Designing a small helical binder for a KTSC domain-containing protein

How can a small protein cover an oily patch that has charged side chains around its rim? Burying hydrocarbon is generally rewarded, but taking water away from a charge is costly unless a partner replaces it. That was the problem posed by this site on a KTSC domain-containing protein from Eubacteriales.

The target sequence was MISLNLTNVKDFMSHLLLSETFDNFYFIEGEIVTFNTFTIDGYIQKDFFDSDAELTEYSYWKNLREYCFSLIRGKRTPLSFRLVFSLSRENMERTVRKSTPSLNPDDVQGLYLNIRYDGSHLACVTGTSFKTFSLDKSLEHAWDDMVKKFLKQKKIEFEEE

The starting minibinder was MMTPEELSELYEEKYKAKLKEYRERIAETDDNISPEDFFRLLYEAYEELQELYRAYEAALARQ

A model of the two together, with the target as the first chain:
């Protein structure tokens, strides 16, 4: 787990709300605090659809971005928000196979990216979760490094905390 | 008269162009822009995107 201070808030928010940068991440959950607290659960309600043949477990960010945007876009800054992304199942499995091949991808709950805004500062906190207890730190370190490389590739400025 | 598919493609094209316009405007702002001024710019972007959607819906309804 690492915490990254995102030093250029406007640039990051442009990536988040106005670009495709995060579109292929799952959106797990979010909380946006303005005059009320708004919560958004990214878990797909399969009963809403006629067939689940092409459904994922969670919505992609691209499908929820405009709803979150509608809550953040007010004339006053939000008091805070928290957005939890993860790699899609397919991309997580690919990451495990490449970085920690001794680990069974089925034992991994997810590889998470937590975006937190407190009204002044914006942070990105990584997370790794296993379905069963694990002492293996290799995947956690690989994910931390991948997140930093991703941000650098997108030219998103950060400082490690 | 445009088909619903043609209207959808036109809407998507305009939506992407508007996003690009605002990304460029944001990139041109001072790096020390206040949070209030920055979120106001996001508010403007959102309102313009909503106007595009409403125009698209109105065009569909006329089909």
């Amino acid at each position: 787990m690492i915490s990254l201070n995102l030093t250029n808030v406007k640039d990051f928010m442009s990536h988040l709300l106005l670009s495709e940068t995060f579109d292929n991440f799952y959106f797990i959950e979010g909380e946006i605090v303005t005059f009320n607290t708004f919560t958004i659960d990214g878990y797909i309600q399969k009963d809403f659809f006629d067939s689940d043949a092409e459904l994922t477990e969670y919505s992609y960010w691209k499908n929820l971005r405009e709803y979150c945007f509608s809550l953040i876009r007010g004339k006053r800054t939000p008091l805070s928000f928290r957005l939890v992304f993860s790699l899609s199942r397919e991309n997580m499995e690919r990451t495990v196979r490449k970085s920690t091949p001794s680990l069974n991808p089925d034992d991994v709950q997810g590889l998470y990216l937590n975006i937190r805004y407190d009204g002044s500062h914006l942070a990105c906190v990584t997370g790794t979760s296993f379905k069963t207890f694990s002492l293996d730190k290799s995947l956690e370190h690989a994910w931390d490094d991948m997140v930093k490389k991703f941000l650098k590739q997108k030219k998103i400025e950060f400082e490690e905390e | 008269m445009m088909t619903p598919e043609e209207l959808s493609e036109l809407y998507e094209e305009k939506y992407k162009a508007k996003l690009k316009e605002y990304r460029e405007r944001i990139a041109e702002t001072d790096d020390n822009i206040s949070p209030e001024d920055f979120f106001r710019l996001l508010y403007e972007a959102y309102e313009e995107l909503q106007e595009l959607y409403r125009a698209y819906e109105a065009a569909l309804a006329r089909q």

Every structure and effect described here came from a computer's prediction of the interface, and none was measured. Each candidate was made by mutating the binder and was compared with the baseline, the best design up to that point.

We began with Y43F, in the binder's second helix, where tyrosine lay against the target's R73, G74 and K75. The change seemed to do nothing to predicted binding, so the baseline stayed. Phenylalanine kept only the G74 contact, suggesting that the tyrosine's other contacts were worth little.

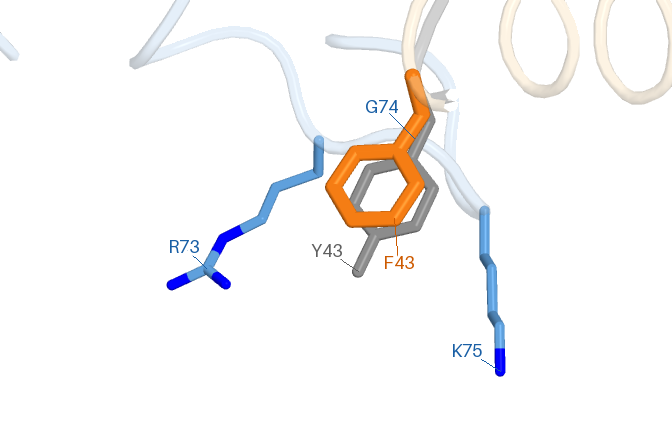
Y43F beside target R73, G74 and K75, with the old side chain gray, the new one orange and target residues blue, as in all the close-ups. These views use one predicted model apiece and draw its polar contacts as dashes; some don't hold up in repeat predictions, and the text doesn't count them.

Next came Y22F+P35F+F38Y. Y22 grazed target L18, P35 grazed target T77 and Y117, and F38 rested on target K10 and M13. With these mutations, the complex was expected to be far less stable. No reliable pose emerged, leaving no contacts to explain the loss.

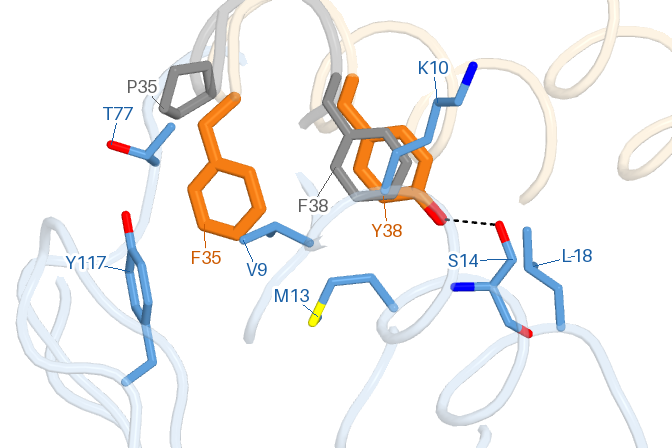
F38Y and P35F with target V9, K10, M13, S14, L18, T77 and Y117.

F38L+Y53R replaced that same phenylalanine on target K10 and M13, along with a second-helix tyrosine that had no steady partner. Computationally, this binder bound far more favorably, and it became the baseline. L38 kept both contacts and added target V9, while R53 formed a salt bridge with target E66. Binder F39 and L42 also settled onto target M13. Closer packing and the new charge pair may both have contributed.

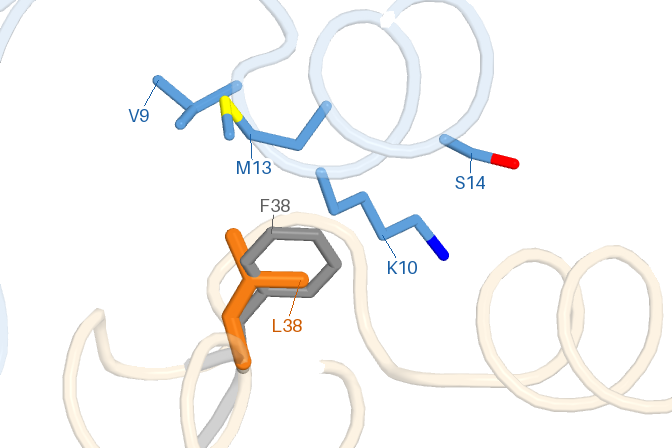
F38L with target V9, K10, M13 and S14.

I33W+F39H changed a loop isoleucine touching target K10 and a phenylalanine nestled among target M13, I72, T77, P78 and Y117. The predicted effect on binding was strongly unfavorable. The model could not place this binder with confidence, so neither mutation could be singled out.

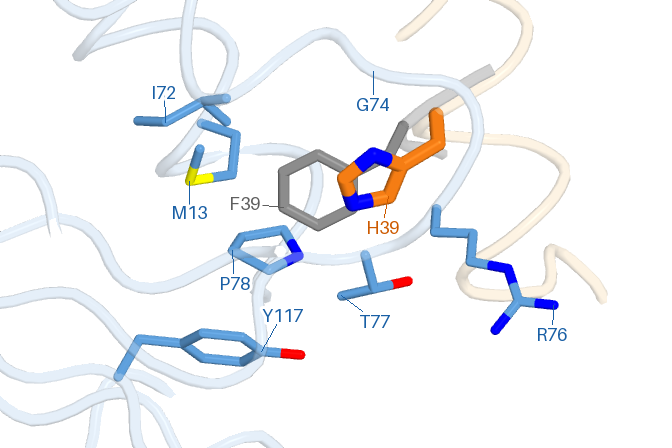
F39H with target M13, I72, G74, R76, T77, P78 and Y117.

In A27E+T29W+Y43W, the original A27 and T29 hydrogen-bonded to target K10 through their backbones, T29 also through its side chain, and Y43 lay on target R73 and G74. Per the model, the combination probably lowered affinity sharply. E27 hardly reached K10, and W29 kept the backbone bond but traded the side-chain bond for packing. W43 touched the same residues as before, so disturbed bonding around the lysine was a plausible cause.

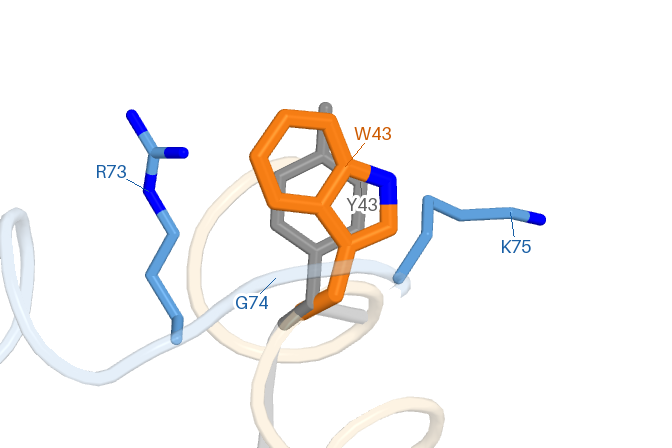
Y43W with target R73, G74 and K75.

Then came D31E+P35Y+Y43E. Loop residue D31 paired with target K10, P35 brushed target T77, Y117 and G119, and Y43 still lay on target R73 and G74. The changes seemed to help predicted binding and were carried forward. E31 kept its salt bridge and added a hydrogen bond to target N8. Y35 packed against target V9, Y117 and S120, bonding to the S120 backbone. E43 bonded to the G74 backbone and paired with R73, as did binder E47. Acids plausibly suited this basic loop, though the mutations shared the credit.

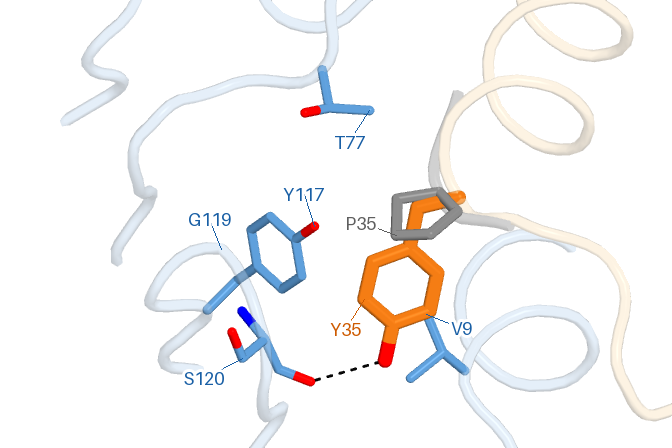
P35Y with target V9, T77, Y117, G119 and S120.

I26L+F39H altered a first-helix residue that packed and bonded against target K10, and the ring on target M13, I72, T77 and P78. The resulting complex was predicted to be much less stable. L26 still held K10, but H39 exchanged all that packing for a hydrogen bond to the target's G74 backbone. A polar ring was probably a poor fit for this largely nonpolar pocket.

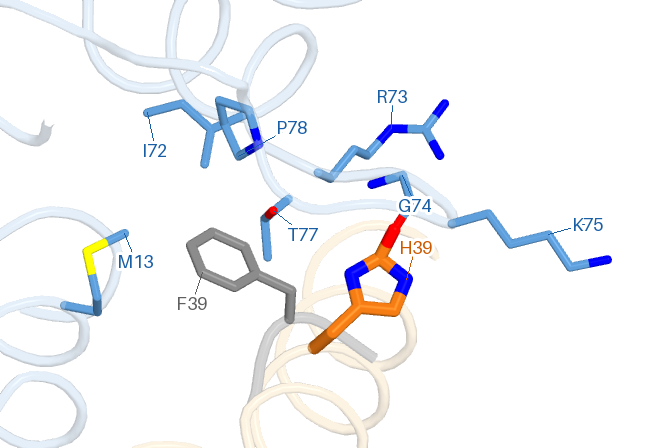
F39H with target M13, I72, R73, G74, K75, T77 and P78.

F39E changed only that ring, again starting from its contacts with target M13, I72, T77 and P78. In the computation, this binder bound far less favorably than the baseline. Glutamate merely skimmed the nearby loop, and binder Y35 lost target Y117 and S120. This single mutation supported the inference that the pocket needed a hydrophobic occupant.

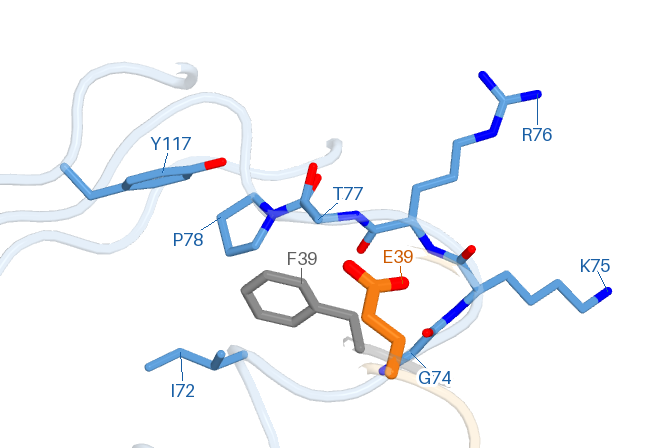
F39E with target I72, G74, K75, R76, T77, P78 and Y117.

I26V+L38M+E43K involved I26 on target K10, L38 on target V9 and K10, and E43, which engaged target R73 and G74. The computed verdict on binding was strongly unfavorable. V26 and M38 preserved their predecessors' contacts, whereas K43 lost the salt bridge and the backbone bond. Placing a positive charge against arginine was the likeliest problem, although it was not tested alone.

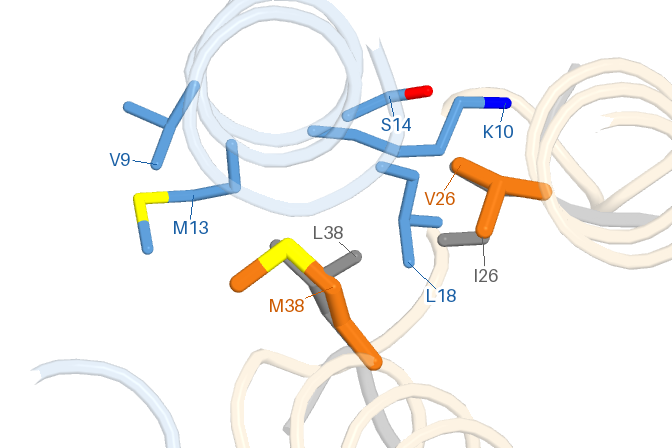
L38M and I26V with target V9, K10, M13, S14 and L18.

A45E replaced a small second-helix residue just within reach of target L18 and F69. According to the model, it probably lowered affinity a great deal. Glutamate found no partner, and binder L42 lost its packing on target L17 and L18. A larger, charged group apparently unsettled the oily contact beside it.

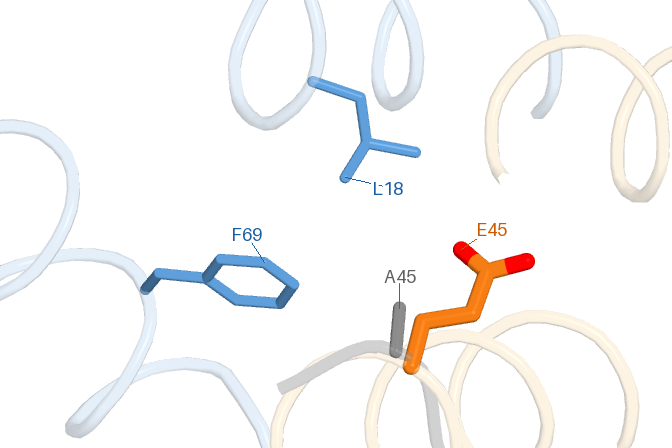
A45E with target L18 and F69.

E31K+L42F changed the acid that held target N8 and K10, and the leucine on target M13, L17 and L18. The pair seemed to hurt predicted binding. K31 gave up K10 for a salt bridge with target E157. F42 additionally reached target S14 and F69, but binder L38 slipped off target V9. Either the charge reversal or the added bulk could have been responsible.

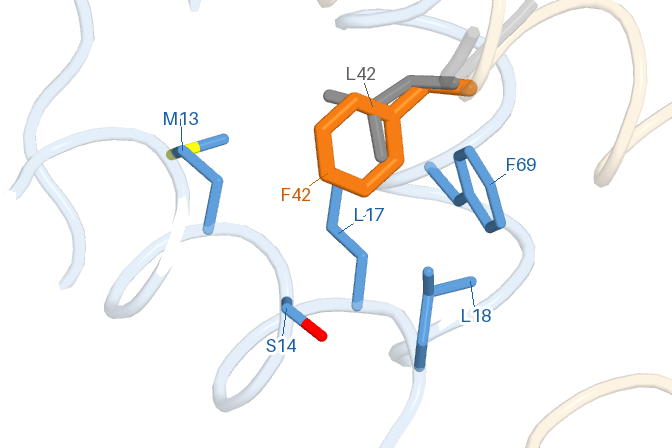
L42F with target M13, S14, L17, L18 and F69.

E43D shortened the acid that paired with target R73 and bonded to the target's G74 backbone. With it, the complex was expected to be more stable, and this became the baseline. Aspartate kept the same interactions, while binder E47 now also packed on R73. The contacts explained little, but a shorter side chain may have had less freedom to lose on binding.

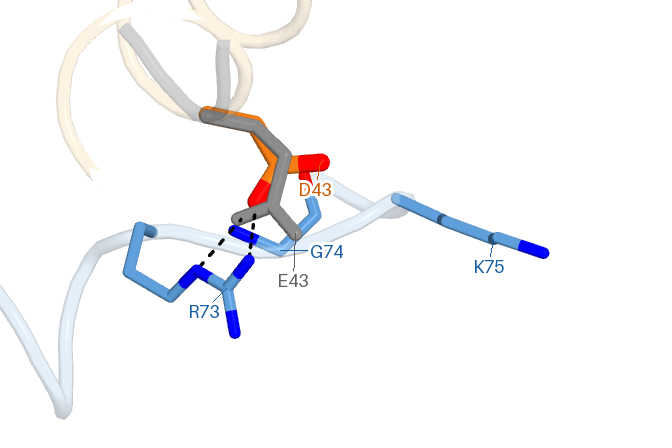
E43D with target R73, G74 and K75.

Y35T removed the ring that touched target V9, Y117 and S120. Computationally, this binder bound comparably to the baseline, which was retained. T35 touched target T77, while binder L38 regained target M13 and binder F39 regained target Y117. Those neighbors may have made up for the missing tyrosine.

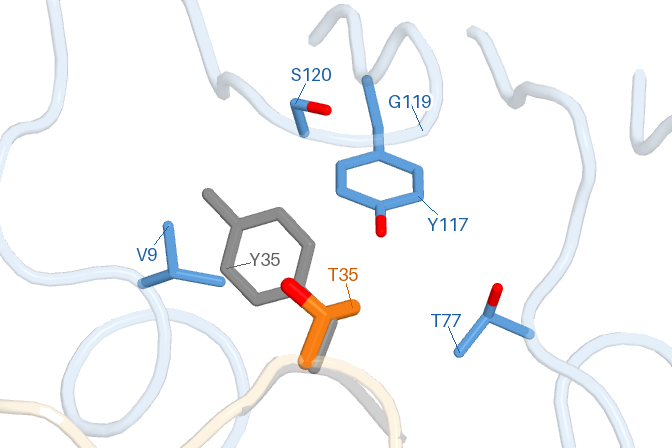
Y35T with target V9, T77, Y117, G119 and S120.

Y22F+L49F changed residues that only grazed target L18 and F69, respectively. The predicted effect on binding was unfavorable. F22 remained peripheral, and F49 packed against both L18 and F69. The added contact did not explain the decline.

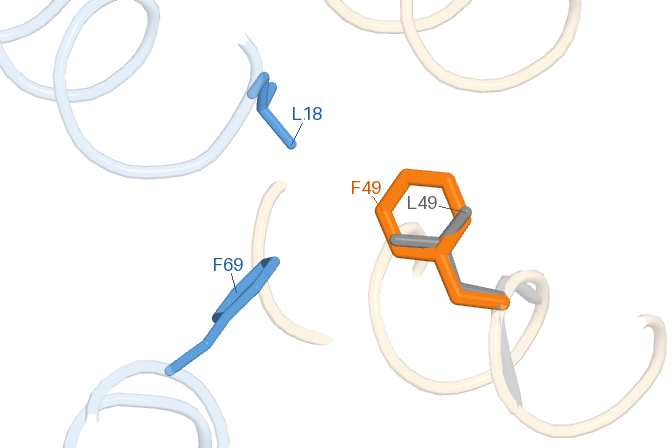
L49F with target L18 and F69.

Y35P+Y46F replaced one tyrosine on target V9, Y117 and S120 and another on target F69, S70 and R73. Per the model, this probably left affinity about where it was, and the baseline stood. Proline made only glancing contact, binder F39 regained target Y117, and F46 kept its partners. Again, Y35 appeared dispensable.

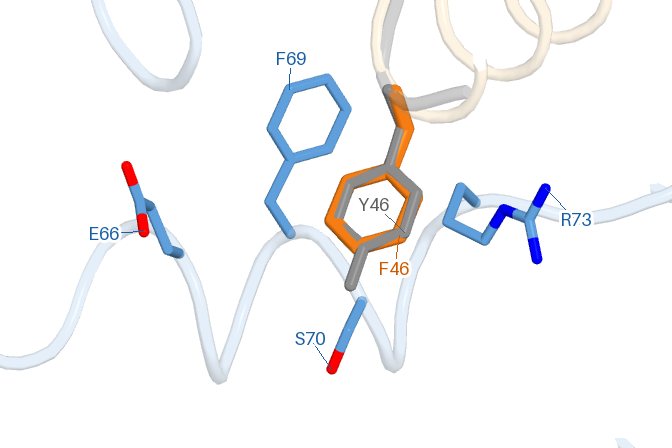
Y46F with target E66, F69, S70 and R73.

Y46F+E47D changed the ring on target F69, S70 and R73, and the glutamate that packed and paired with R73. The mutations seemed to make no difference to predicted binding and were not kept. F46 preserved its contacts, and D47 kept the salt bridge without the packing. The ring and the charge presumably mattered more than the hydroxyl or the acid's length.

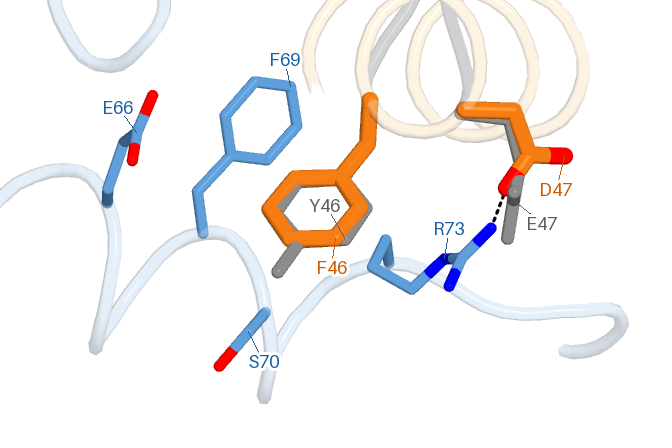
Y46F and E47D with target E66, F69, S70 and R73.

The best design overall carried D31E+P35Y+F38L+Y43D+Y53R. It had a confidently modelled interface and was predicted to bind far better than the start.

Its sequence was MMTPEELSELYEEKYKAKLKEYRERIAETDENISYEDLFRLLDEAYEELQELRRAYEAALARQ

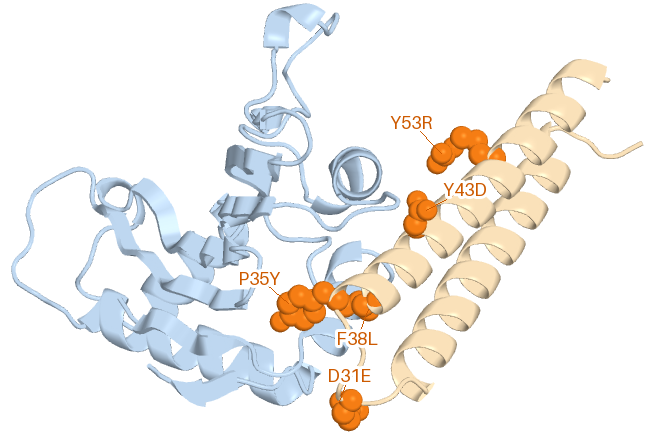
The whole final complex, with the target pale blue, the binder pale orange and side chains that differ from the start as orange spheres.

So what did this target want from a binder? The predictions favored a hydrophobic center: F39 against target M13, I72, T77 and P78, leucines at 38 and 42 along the helix bearing target V9, M13 and L17, and an aromatic ring at 46 on target F69. Around it, they favored complementary charges, with an acid at 31 for target K10, acids at 43 and 47 for target R73, and arginine at 53 for target E66. Aspartate was preferred at 43, and the binder's backbone at 26, 27 and 29 also held target K10. Position 35 accepted quite different side chains.

The predictions argued against a polar or charged residue at 39 and against glutamate at 45. Less certainly, because these came in combinations, they disfavored lysine at 31 or 43 and bulkier residues at 29, 33, 42 or 49.